Mutating a minibinder against a Clostridium sigma-24 subunit

The target was an ECF subfamily RNA polymerase sigma-24 subunit from Clostridium.

Target sequence: MINKGNFIRGLKNSDPKALDFIIEQYSNLIFKVAYSVLRNRELTEECMNDVFLKIWDNAKYFNKDSGQFTKWIMVMTKYTAIDLLRKEVRQPDKVDISSIEIGDTNNLDESLSHKEKLIEVEKEINNMRPLDKEIFLRRFYLGQDTKEISKNIGISEKLINLKVFRGRKRLREKLINKGC

Starting 76-residue binder: LRRLLRRRFSPEFKREVSRFFIELFKILNRALMELERSGGSKEEIDDVFDLLLTVVVHYWVFRQMYRAYQRRRRRQ

All structures and effects on binding described here were computed predictions, and none was measured.

The first candidate was F25R/L53Q. In the binder's second helix, F25 lay against target H114, K117, L118 and L175; in its third, L53 met target F136, F140, R168 and L171. Following these mutations, the binder was predicted to bind far more weakly. It could no longer be placed reliably on the target. Polar side chains probably suited these largely hydrophobic patches poorly, though either mutation could have been responsible.

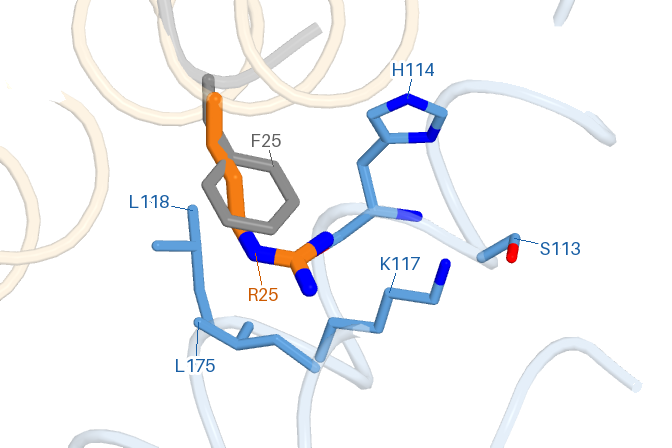
F25R is shown near target H114, K117, L118 and L175, with the old side chain gray, the new one orange and target residues blue. Only one of the repeated predictions is pictured each time, with dashes for its possible hydrogen bonds; the text follows the consensus of the predictions, so the two can differ.

E44L/L52F changed two third-helix residues: E44 had no stable contact, and L52 touched target L175. The variant showed essentially unchanged predicted binding. L44 stayed free and F52 kept the same partner, while the binder shifted and traded a few contacts elsewhere. One hydrophobic side chain apparently stood in for another.

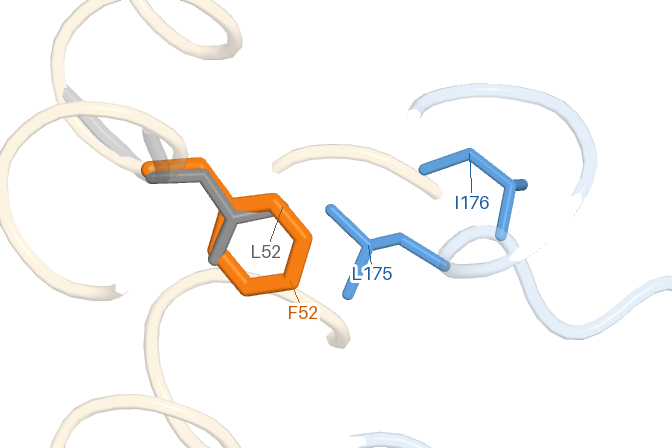
L52F is shown with target L175 and I176.

In N29T/E43W, binder N29 had rested on target H114, while E43 had no regular partner. The variant was predicted to preserve affinity. T29 only grazed H114 and W43 found nothing to hold, suggesting that the asparagine's contact had contributed little.

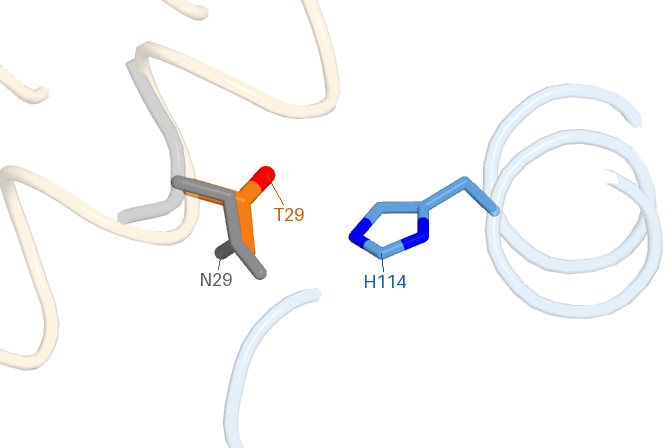
N29T is shown with target H114.

F13A/L53F paired a binder position lacking stable contacts with the leucine that met target F136, F140, R168 and L171. The computed outcome was a loss of binding. F53 reached target R172 and L175 but left F136. Binder K26 gained target S111, but binder L32, E36 and F49 lost their contacts with I176, R172 and R168, respectively. The ring may have fitted the leucine's site badly, although F13A was not tested separately.

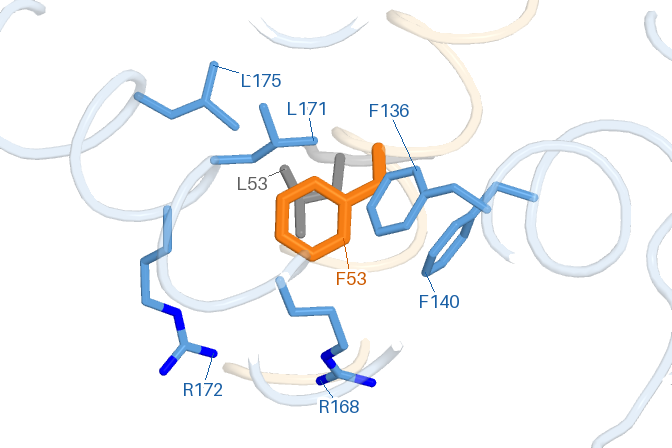
L53F is shown among target F136, F140, R168, L171, R172 and L175.

Next came L52W/R63Y. Binder L52 touched target L175, and R63, farther along the third helix, formed a salt bridge with target E122. With this pair, the binder was expected to bind more weakly. W52 added target V121, but binder F25 lost L175, and Y63 touched E122 without the charge pairing. Tryptophan may have crowded a spot that had accepted phenylalanine, but the two effects could not be separated.

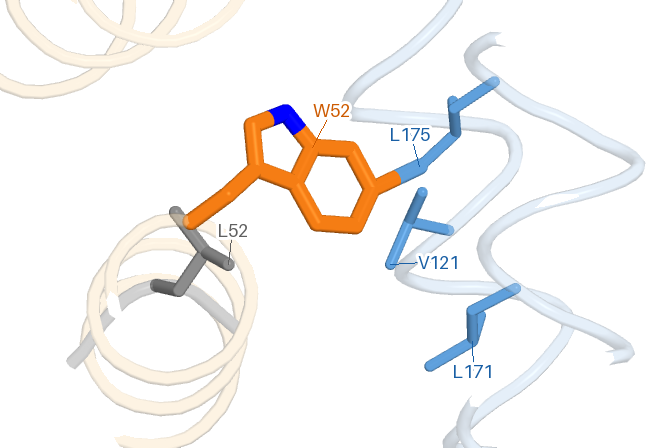
L52W is shown with target V121, L171 and L175.

In L28R/F49E, binder L28 had no lasting contact, whereas F49, in the third helix, lay across target R168, L171, R172, L175 and I176. The variant showed much poorer predicted binding. R28 gained no partner, and E49 merely brushed the two arginines. Their opposite charge apparently could not make up for the lost hydrophobic packing.

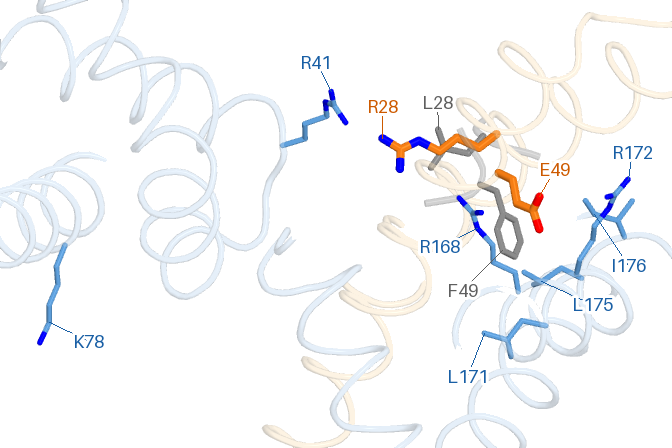
F49E and L28R are shown with target residues including R168, L171, R172, L175 and I176.

R19E/R63M replaced binder R19, which touched target I102, and R63, the partner of target E122. The variant was modelled as affinity-preserving. E19 lost its contact, and M63 lay against E122 without a salt bridge. Neither arginine seemed essential, which pointed tentatively to L52W in the earlier loss.

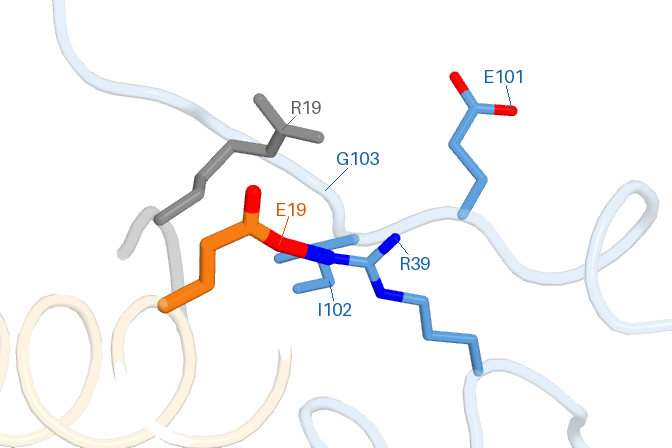
R19E is shown near target R39, E101, I102 and G103.

F13M/D46S altered binder F13, which lacked a stable contact, and D46, which formed a salt bridge from the third helix to target R168. The predicted outcome was no real change in binding. M13 grazed target Y61, and S46 hydrogen-bonded to R168, so a neutral polar group seemed sufficient there.

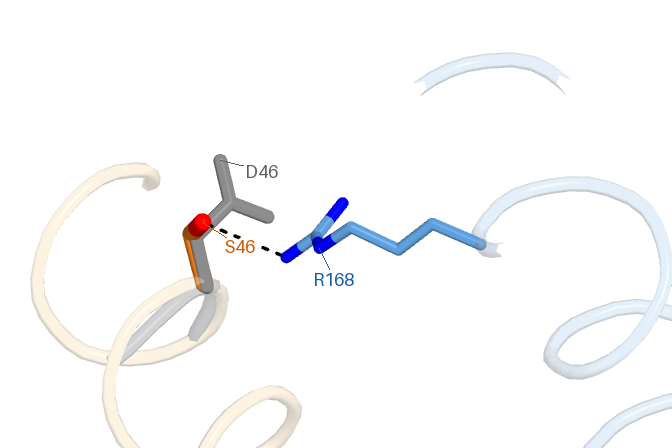
D46S is shown with target R168.

L4Y/D46S again replaced the aspartate paired with target R168, now alongside binder L4, a first-helix residue without a regular partner. After these mutations, the binder was predicted to bind about as strongly as before. Y4 stayed free and S46 again hydrogen-bonded to R168, supporting the idea that this charge was dispensable.

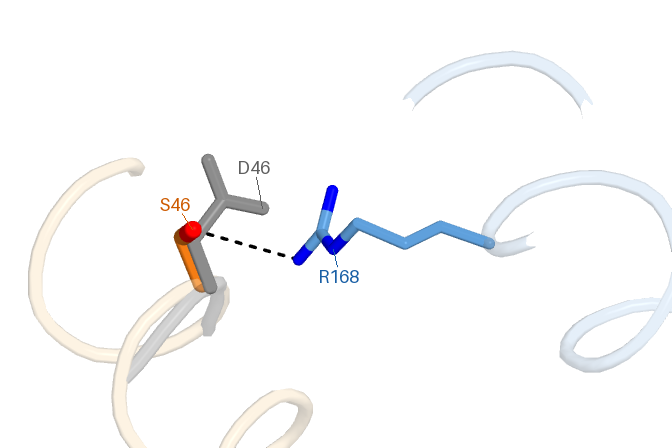
D46S is shown beside target R168 in the L4Y/D46S candidate.

In F20Q/E23D, both in the second helix, F20 had lain on target S36 and V37, and E23 had brushed target T105. The variant showed about the same computed binding. Neither new residue held a contact, so these interactions were probably peripheral.

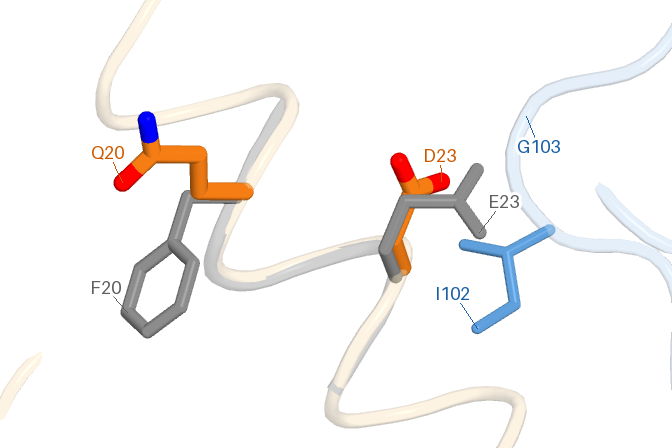
F20Q and E23D are shown near target I102 and G103.

L35D/W60N changed binder L35, which had no stable contact, and W60, which sat in the third helix against target E122, I125, K133 and L137 and hydrogen-bonded to N126. The variant was predicted to lower affinity sharply. N60 kept only E122, D35 gained nothing, and binder L53, V57 and R63 each lost a contact. Asparagine was probably too small to fill the ring's site, though D35 may also have disturbed the binder's fold.

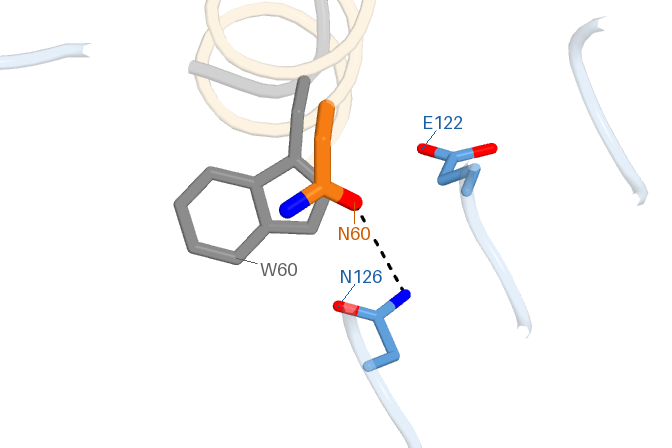
W60N is shown with target E122 and N126.

L32D/F49I replaced binder L32, which touched target I176, and F49, which spanned target R168, L171, R172, L175 and I176. The modelled outcome was a large loss of binding. I49 retained only R172, and D32 put a charge against hydrophobic I176. Either could have hurt, but together with F49E the result suggested that position 49 needed a broad ring.

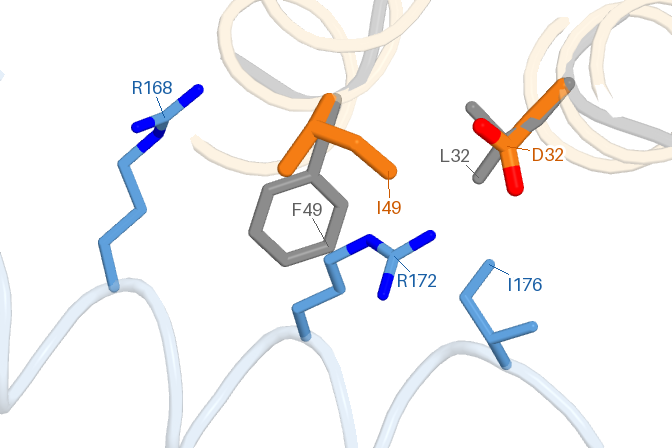
F49I and L32D are shown with target R168, R172 and I176.

N29Y/W60Y changed the binder asparagine on target H114 and the tryptophan among target E122, I125, N126, K133 and L137. Following these mutations, the binder was predicted to bind more strongly, and this became the working design. Y29 reached target K117 as well as H114. Y60 kept most of the tryptophan's packing and the hydrogen bond to N126, while binder Q64 gained one to target E122. Tyrosine's ring and hydroxyl plausibly suited both partly polar sites, but neither mutation could be credited alone.

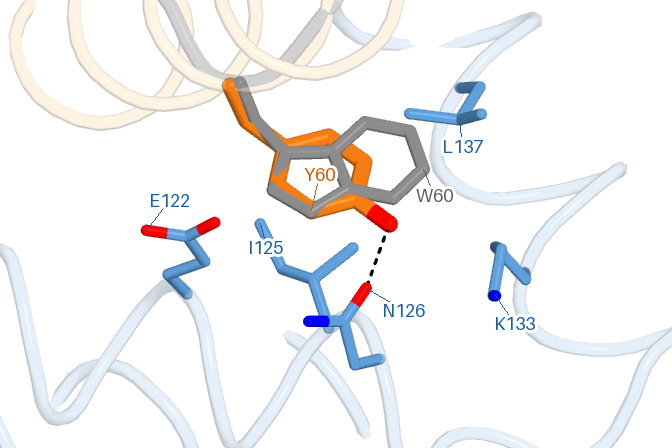
W60Y is shown with target E122, I125, N126, K133 and L137.

R6P/V57A was made on that new background. R6, in the first helix, had no regular partner, and V57, in the third, touched target F136, F140 and Y141. The variant showed better predicted binding and became the working design. P6 made no stable contact, and A57 kept F140 and Y141. Binder L53 regained target F136, I22 met target K115, and Y60 hydrogen-bonded to target K133, while the Q64 bond disappeared. Alanine may have let the helix settle better, although an indirect effect of proline remained possible.

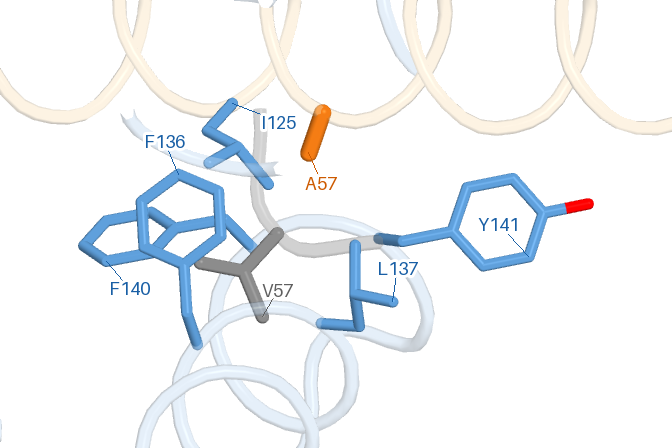
V57A is shown among target I125, F136, L137, F140 and Y141.

In F21Q/L53R, binder F21 had only grazed target L118, while L53 sat among target F136, F140, R168 and L171. The variant was computed to be strongly affinity-lowering. No reliable binding arrangement emerged. A positive charge in a hydrophobic site beside R168 was a likely cause, though F21Q may have contributed.

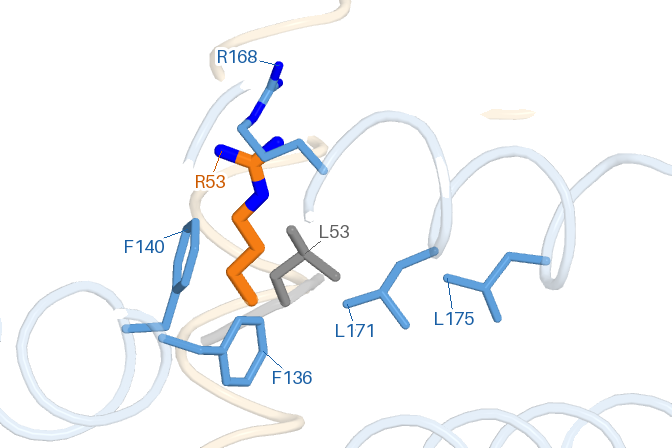
L53R is shown with target F136, F140, R168, L171 and L175.

L24A/R63S shortened binder L24, which had no lasting contact, and R63, still paired with target E122. The predicted outcome was little change in binding. S63 hydrogen-bonded to E122, and binder F49 lost target L175. As with methionine, the salt bridge appeared optional.

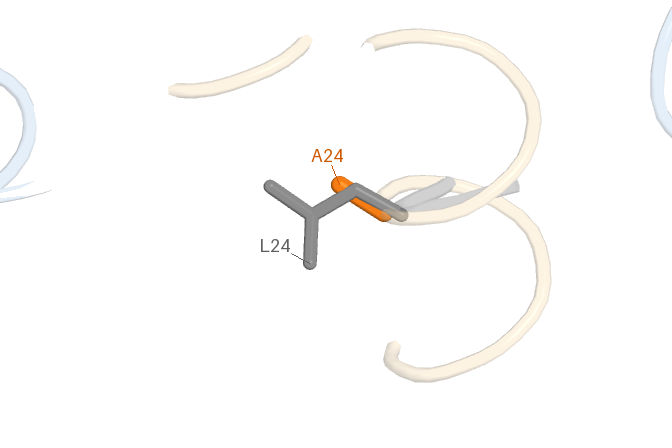
L24A is shown, with no target residue close enough to be drawn.

E23R/E36A replaced two second-helix glutamates: E23, without a stable partner, and E36, which formed a salt bridge with target R172. With both changed, the binder was expected to bind about as strongly as before. R23 brushed target G103 and D104, A36 lost its contact, and binder F49 again left target L175. Binder D46 picked up a salt bridge to R172, perhaps compensating.

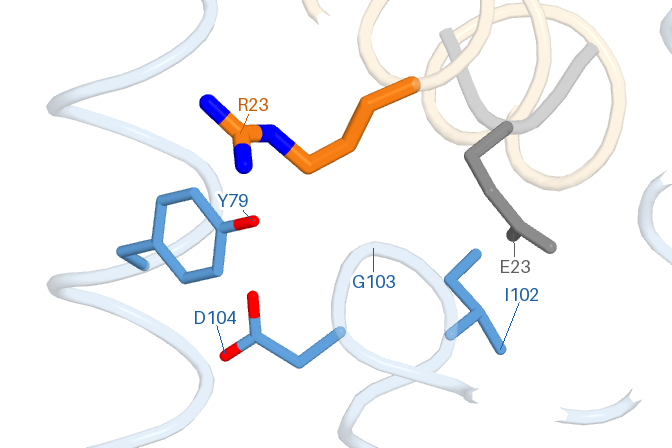
E23R is shown near target Y79, I102, G103 and D104.

I27L/L51F changed residues in the second and third helices, neither of which held the target steadily in the working design. The variant showed no appreciable change in predicted binding. Binder L27 grazed target S36 and F51 lay against target L29, but these contacts outside the main site apparently added little.

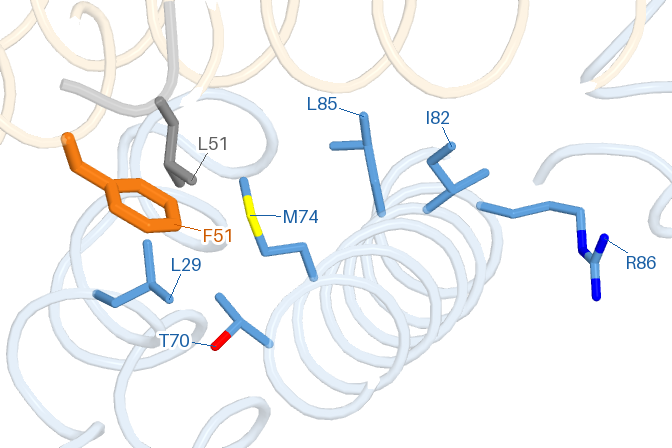
L51F is shown near target L29, T70, M74, I82, L85 and R86.

The best design overall carried R6P/N29Y/V57A/W60Y. It was predicted to bind far better than the starting binder, with a confidently modelled interface.

Final sequence: LRRLLPRRFSPEFKREVSRFFIELFKILYRALMELERSGGSKEEIDDVFDLLLTVVAHYYVFRQMYRAYQRRRRRQ

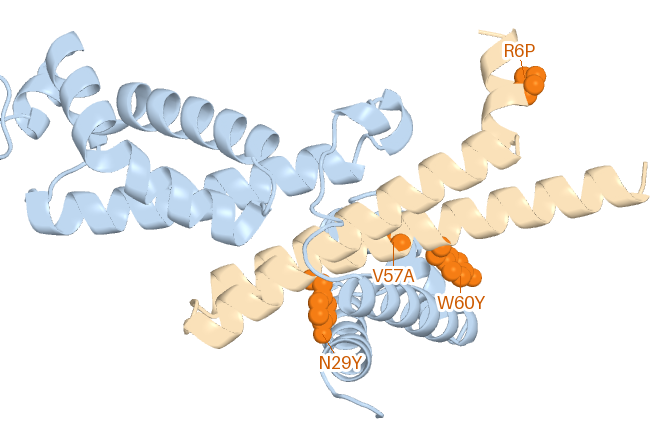
The final complex is shown with the target pale blue, the binder pale orange and side chains that differ from the start as orange spheres.

The predictions favored a binder whose second and third helices laid hydrophobic side chains along the target's C-terminal helices. Binder F49 suited target R168, L171, R172 and L175, and L53 suited F136, F140, R168 and L171. Binder F25 covered target H114, K117, L118 and L175, with L32 on I176. Tyrosines were favored at binder position 29, against target H114 and K117 and hydrogen-bonded to the L175 backbone, and at 60, against I125 and L137 with hydrogen bonds to N126 and K133. Alanine fitted at 57, facing target F140 and Y141. The salt bridges from binder positions 36, 46 and 63 each appeared replaceable.

Because mutations came in pairs, these assignments remained inferences. The predictions argued against polar or charged replacements at binder positions 25, 32, 49 and 53, against giving up the ring at 49 or 60, and against added bulk in the form of phenylalanine at 53 or tryptophan at 52.